# Editing a minibinder against a GxxExxY protein

Our target was a GxxExxY protein from the Patescibacteria group.

Target sequence: MDKQIKDLIKTIKECSKAILDELGPGWKEDIFQNAMEVALRDKGIMYETQRTLPISFSGHVIGEVYPDLVVWLKNDGKKIGLVVELKAEPGIKEEFTVQAKRYIKELKKQVRGGESIYPKALLINFIREQNSVKLKEGFEDLGGVQVLEVSA

Starting binder: MLSFPGASADRAARRRALRRLNRAFLRVMRRLYREGGERAARRRDRAFERYNEAKLRAEHDPEPFTVDLD

The two are predicted to dock like this:
């Protein structure tokens, strides 16, 4: 399980690097998102986009949130979901990590049967431009793509 | 009841079906949360299960299909 999810994460990182190498920087986030969907399909990797996560309070749905991408790994009759967030920003901001943690927490409430959610999200930033910005540290730099694993 | 063209359909058709699915899911969940009680809770669990399956089938199942969230 850990080996398989680590291999999946490695594959997604490789896809990210290949996408940046081909498209170059400067595109809006949705362009990189669409490219990642193509890459995942080409590799036969199970994914979903725009999952709707209803937020409830006191018996009311008060809103919803939408993870960009959930990538699924089948493992011994079970499915493990990996939250993947794509950004096209000058750097990884603290607010992105808070959002990723929220997505894992909320998605865990929705899964059923043999489904589970990996307790880390993969946050991938296709660096947009060189700015002086308060940035998260501890990321892996793939030459124009930053990757940070965010624990919930 | 919602109908899906399958993963072989063009991207625009798939996206339209997914938007209908998301709207229907929110509508069902808003109603079931408001009702409260054990019956509504069990129906919410079923709606989650059906939604989870439909989300993946819409992107990966080549065959058309239908789903009833409630």
């Amino acid at each position: 399980m850990d080996k398989q999810i680590k291999d999946l994460i490695k594959t997604i990182k490789e896809c990210s690097k290949a996408i940046l190498d081909e498209l170059g920087p400067g595109w809006k986030e949705d362009i990189f998102q669409n490219a990642m969907e193509v890459a995942l399909r080409d590799k036969g990797i199970m994914y979903e986009t725009q999952r709707t996560l209803p937020i409830s309070f006191s018996g009311h749905v008060i809103g919803e949130v939408y993870p960009d991408l959930v990538v699924w790994l089948k493992n011994d009759g079970k499915k493990i979901g990996l939250v993947v967030e794509l950004k096209a920003e000058p750097g990884i901001k603290e607010e992105f990590t808070v959002q990723a943690k929220r997505y894992i927490k909320e998605l865990k409430k929705q899964v059923r049967g043999g489904e589970s959610i990996y307790p880390k999200a993969l946050l991938i930033n296709f660096i947009r431009e060189q700015n002086s910005v308060k940035l998260k540290e501890g990321f892996e730099d793939l030459g124009g793509v930053q990757v940070l694993e965010v624990s919930a | 009841m919602l109908s899906f063209p399958g993963a072989s359909a063009d991207r625009a058709a798939r996206r339209r079906a997914l938007r209908r699915l998301n709207r229907a899911f929110l509508r069902v969940m808003r109603r079931l949360y408001r009702e409260g009680g054990e019956r509504a809770a069990r129906r919410r669990d079923r709606a989650f299960e059906r939604y989870n399956e439909a989300k993946l089938r819409a992107e990966h199942d080549p065959e058309p299909f239908t789903v009833d969230l409630d």

Every structure and outcome here was computed, not measured.

## 1. Asn22Tyr and Phe25Asn

We flagged Asn22Tyr with Phe25Asn for a large predicted affinity loss. In the binder's first helix, Asn22 had hydrogen-bonded to the target's Thr52 and Gln50 backbone, while Phe25 rested against target Pro54. Swapping their polar and aromatic characters left no reliable pose.

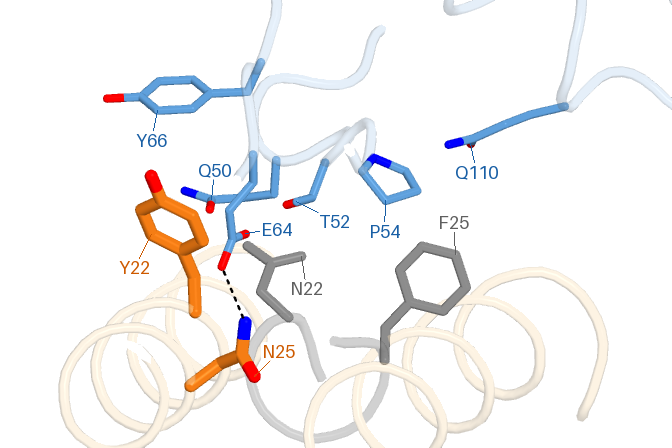
Asn22Tyr and Phe25Asn near Gln50, Thr52 and Pro54, with old side chains gray, new ones orange and target residues blue. Here and below, any dashes link polar atoms that lie close in one sampled model; the text counts only contacts that most of the models share.

## 2. Asp45Leu and Leu56Pro

Asp45Leu with Leu56Pro was expected to weaken the complex greatly. In the second helix, Asp45 had formed a salt bridge with target Arg112, and Leu56 had touched target Met46, Glu48, Trp72 and Lys79. Losing the charge or distorting the helix with proline could each have been responsible.

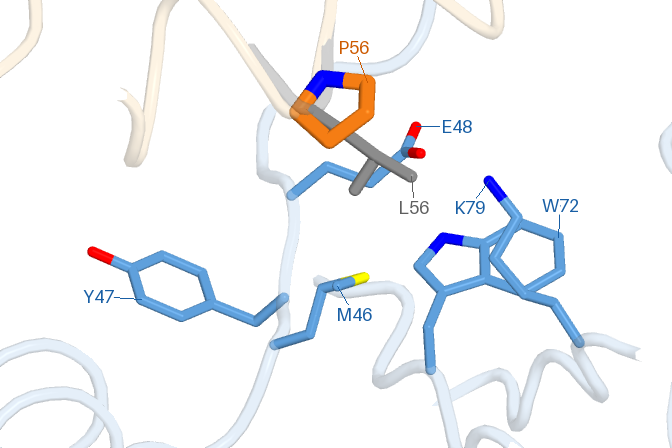
Leu56Pro near target Met46, Glu48, Trp72 and Lys79.

## 3. Arg15Asn and Leu26Asp

Together, Arg15Asn and Leu26Asp were a major setback for predicted binding. Arg15 had paired with target Glu37, and Leu26 had nestled against target Thr52, Pro54 and Glu64. Aspartate would plausibly have been unwelcome beside that glutamate, though the lost salt bridge may also have mattered.

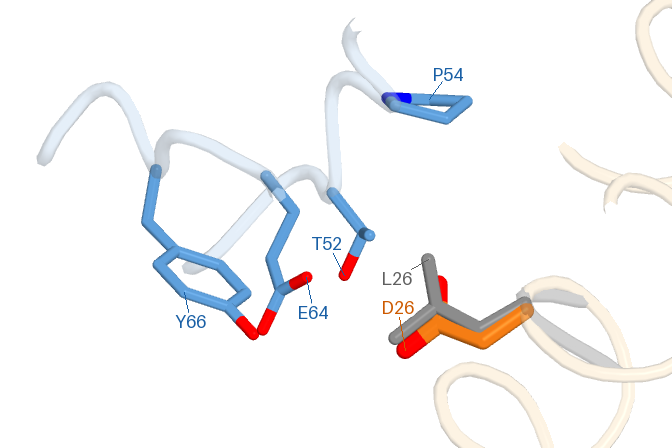
Leu26Asp near target Thr52, Pro54 and Glu64.

## 4. Phe25Ile and Asp45Phe

Our model suggested that Phe25Ile with Asp45Phe hindered recognition. The first edit replaced the ring lying on target Pro54, and the second removed the charge facing target Arg112. Without a dependable pose, we couldn't say what either new side chain touched.

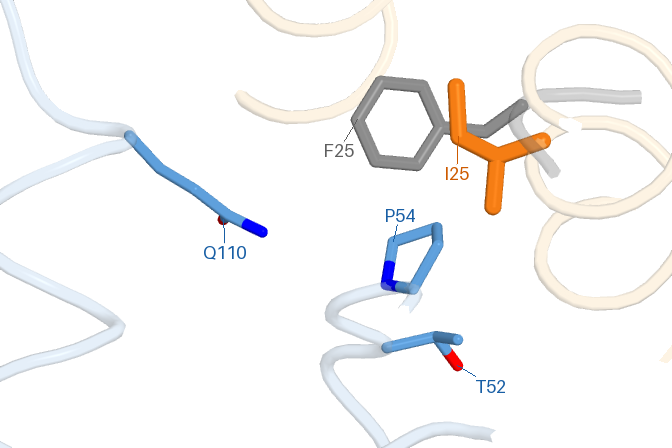
Phe25Ile near target Thr52 and Pro54.

## 5. Ser8Pro and Glu49Arg

Ser8Pro with Glu49Arg earned a flag for a possible affinity gain. Loop position 8 made no lasting target contact either way, and Arg49 leaned on target Arg112 as Glu49 had. Elsewhere, binder Arg11 gained a salt bridge to target Asp30, while binder Arg14 and Arg15 picked up packing against target Arg41 and Gln50, respectively. Neither edit could be credited alone, and we carried both forward.

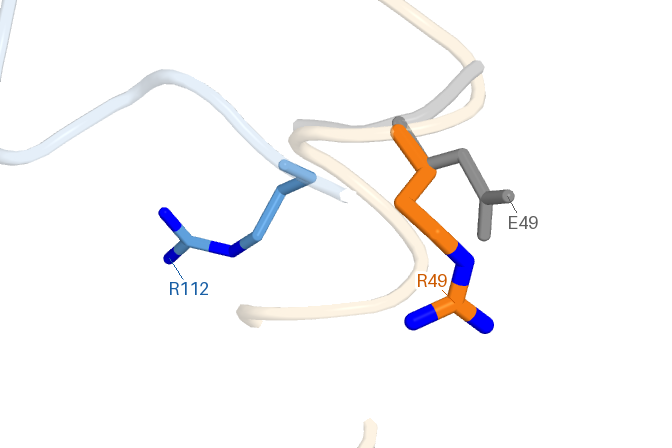
Glu49Arg beside target Arg112.

## 6. Leu26Met and Tyr51Thr

Leu26Met with Tyr51Thr was expected to leave the complex much weaker than the best design so far. Binder Tyr51 had lain against target Arg51 and hydrogen-bonded to the target's Thr52 backbone, a reach threonine probably lacked. Methionine kept position 26 hydrophobic but changed its shape.

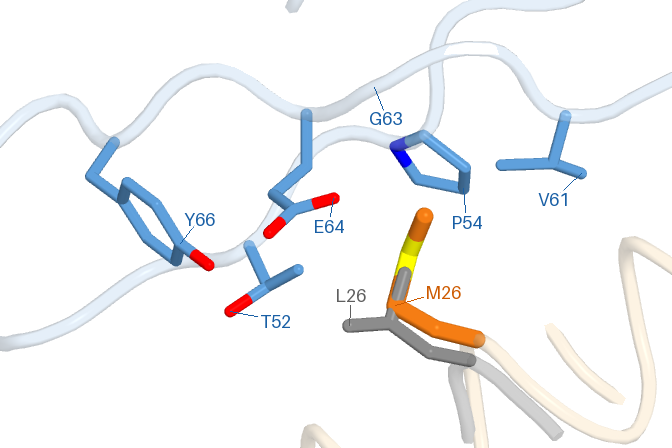
Leu26Met near target Thr52, Pro54 and Glu64.

## 7. Arg30Tyr and Asp45Leu

Introduced together, Arg30Tyr and Asp45Leu set predicted binding far back. Arg30, on the first helix, had rested on target Val61. Asp45 again lost its charge, which pointed toward its bridge with target Arg112 without isolating it.

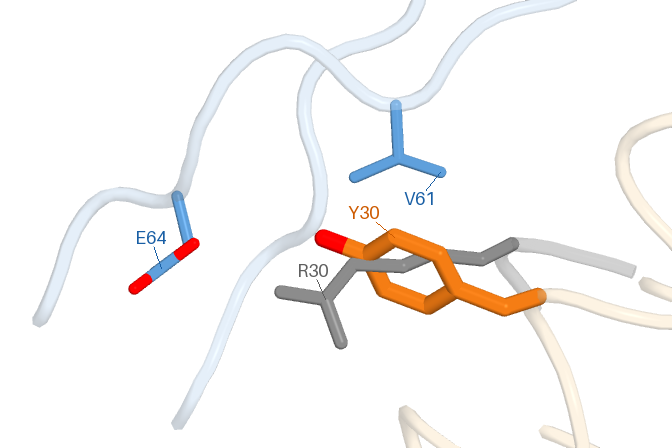
Arg30Tyr near target Val61 and Glu64.

## 8. Arg30Met and Glu59Tyr

In our model, Arg30Met with Glu59Tyr severely hindered recognition. Glu59, late in the second helix, had made a salt bridge with target Arg41 and hydrogen bonds to target Thr49. Tyrosine could not supply that charge, and methionine also altered the side chain facing target Val61.

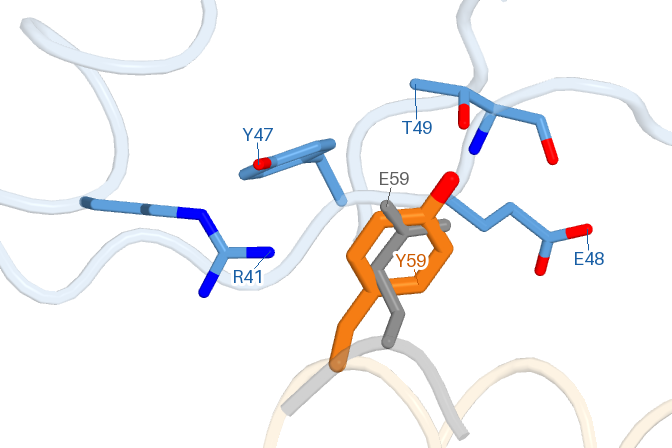
Glu59Tyr near target Arg41, Tyr47 and Thr49.

## 9. Arg14Asn and Asn22Gln

Arg14Asn with Asn22Gln drew a flag for a steep predicted affinity loss. Arg14 had by now formed a salt bridge with target Glu37, impossible for neutral asparagine. Glutamine kept the amide at position 22, but its extra carbon may have misaligned the hydrogen bonds to target Gln50 and Thr52.

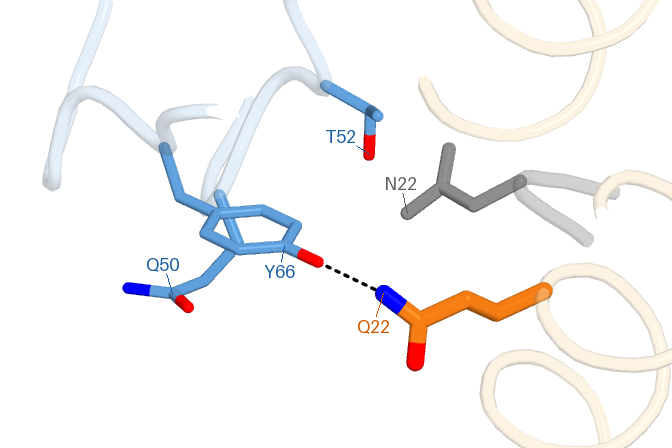
Asn22Gln near target Gln50 and Thr52.

## 10. Phe48Gln

Phe48Gln alone was expected to strengthen the complex. On the second helix, glutamine touched target Gln110 and Arg112, just as phenylalanine had. A flexible amide may have suited those polar neighbors, although it showed no new hydrogen bond. Binder Phe25 gained contact with target Thr52, while binder Arg15 and Met29 let go of target Gln50 and Pro54, respectively. We kept the edit.

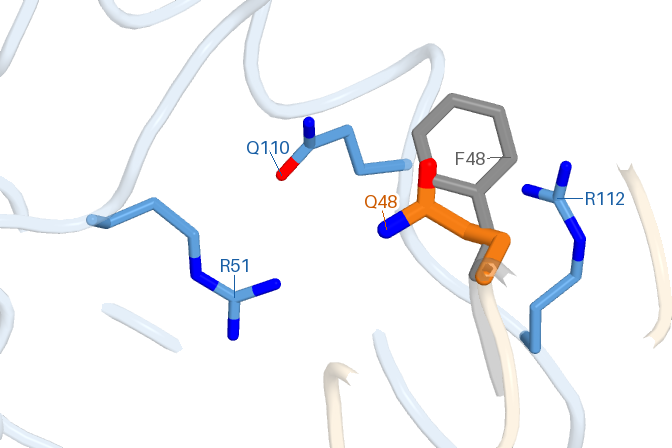
Phe48Gln near target Gln110 and Arg112.

## 11. Leu26Lys and Gln48His

Leu26Lys with Gln48His was a severe setback for modelled binding. Lysine brought a charge to leucine's packing site by target Pro54, and histidine put a ring back at the position facing target Gln110 and Arg112. No convincing pose emerged to separate their effects.

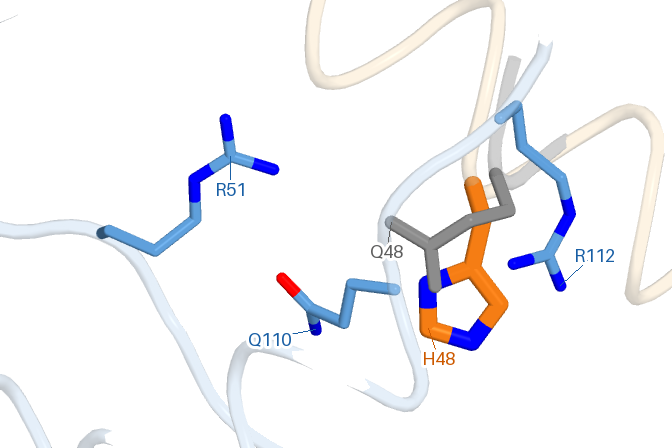
Gln48His near target Gln110 and Arg112.

## 12. Arg44Ile and Lys55Gln

Our model suggested that Arg44Ile with Lys55Gln enhanced recognition. Both sat on the second helix, where position 44 had no steady partner before or after. Gln55 kept lysine's contact with target Glu48 and its hydrogen bond to the target's Thr49 backbone, but no longer touched target Arg51. Shedding positive charge near that arginine may have helped, though the edits weren't tested separately.

Binder Glu59 gained packing on target Thr49, while binder Arg11 lost a hydrogen bond to target Asn34 and binder Leu56 lost touch with target Met46 and Lys79. This became the best design so far.

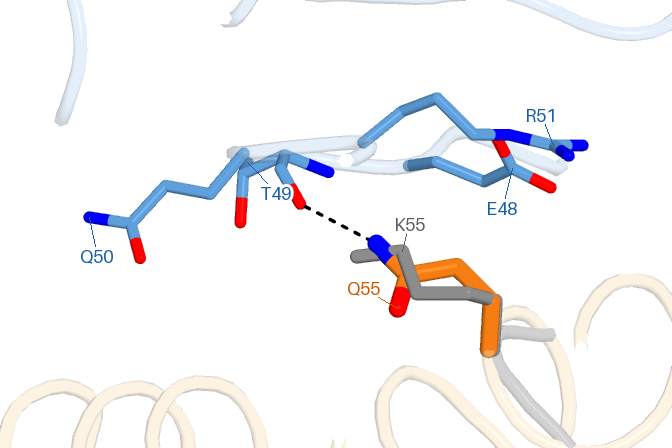
Lys55Gln near target Glu48, Thr49 and Arg51.

## 13. Phe25Leu and Leu26Phe

We flagged Phe25Leu with Leu26Phe for a large computed drop in affinity. Both original residues had pressed against target Thr52 and Pro54. The swap preserved their combined hydrophobicity, so shape probably mattered at this patch.

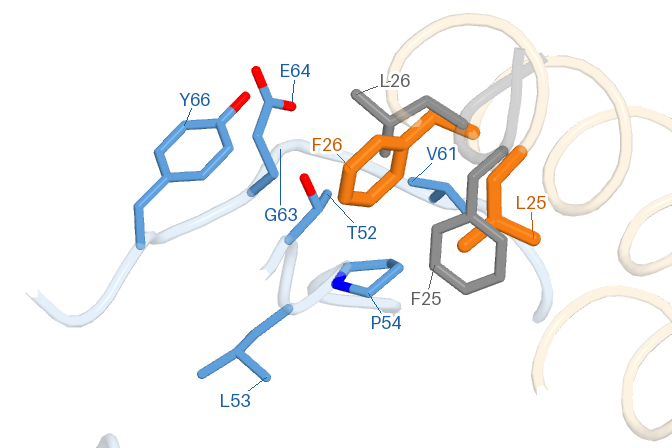
Phe25Leu and Leu26Phe near target Thr52, Pro54 and Glu64.

## 14. Glu59Leu and His60Asn

Glu59Leu with His60Asn was expected to weaken the complex. Leu59 still touched target Tyr47 and Thr49, but gave up the salt bridge to target Arg41 and the hydrogen bonds to both Arg41 and Thr49. Asn60 retained the contact with target Met46 and the hydrogen bond to the target's Tyr47 backbone, yet stopped packing against that tyrosine. Binder Arg11 and Arg14 also lost salt bridges, to target Asp30 and Glu37 respectively. The remaining packing apparently couldn't compensate.

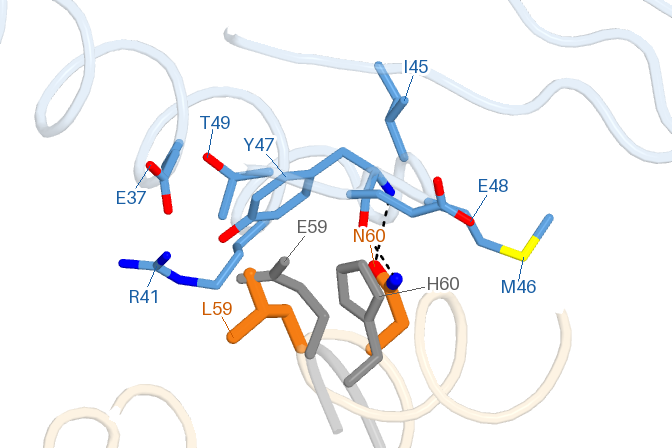
Glu59Leu and His60Asn near target Arg41, Met46, Tyr47 and Thr49.

## 15. Arg14Ile and Arg34Trp

Arg14Ile with Arg34Trp dealt predicted binding a heavy blow. Arg34, on the first helix, had only grazed target Gly59, whereas Arg14 had paired with target Glu37. That made the lost salt bridge the natural suspect, although tryptophan's bulk could have contributed.

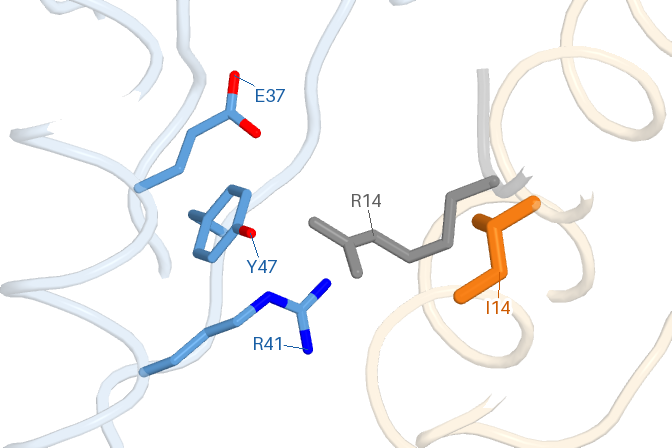
Arg14Ile near target Glu37 and Arg41.

## 16. Gln48Phe

Our model suggested that Gln48Phe sharply hindered recognition. Restoring the ring at the position facing target Gln110 and Arg112 left no trustworthy pose, reinforcing step 10. Yet earlier designs had docked with phenylalanine, and the contacts didn't explain so large a drop. The edits from step 12 may have changed what this position tolerated.

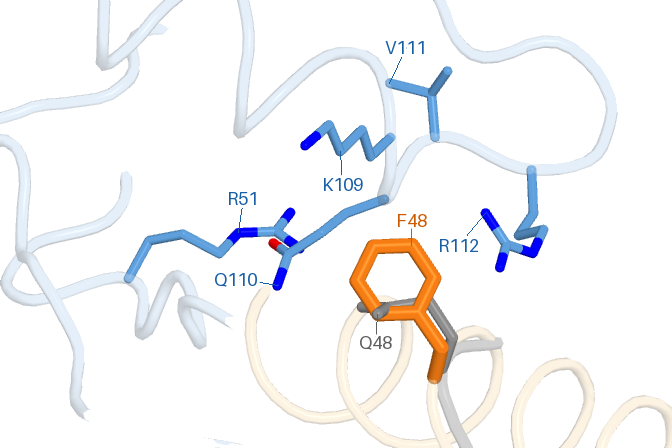
Gln48Phe near target Arg51, Gln110 and Arg112.

## What this target wants

The best design came from step 12, carrying Ser8Pro, Arg44Ile, Phe48Gln, Glu49Arg and Lys55Gln. It had a confidently modelled interface and far better predicted binding than the start.

Final binder: MLSFPGAPADRAARRRALRRLNRAFLRVMRRLYREGGERAARRIDRAQRRYNEAQLRAEHDPEPFTVDLD

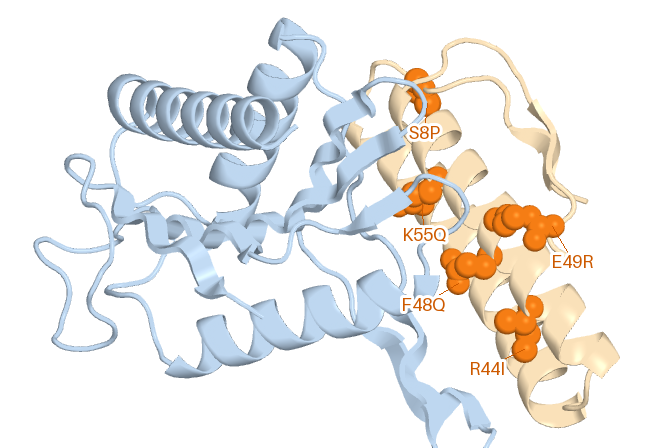
The final complex, with the target pale blue, the binder pale orange and side chains that differ from the start as orange spheres.

On the binder's first helix, the predictions favored arginines at 11 and 14 facing the target's acidic Asp30 and Glu37 patch, a short amide at 22 for target Gln50 and Thr52, and Phe25 and Leu26, in that order, over target Pro54. Binder Arg30 and Tyr33 covered target Val61.

On the second helix, they favored acids at 45 and 59 for target Arg112 and Arg41, and glutamine at 48 and, less certainly, 55. Binder Tyr51 and the never-edited Asn52 engaged target Arg51, while binder Leu56 met target Trp72 and binder His60 met target Tyr47.

The predictions argued against removing those salt bridges, reshaping or charging the hydrophobic pair, and placing a ring at 48 or proline at 56. Only position 48 was tested alone, so the other preferences remained inferences from paired edits and contacts.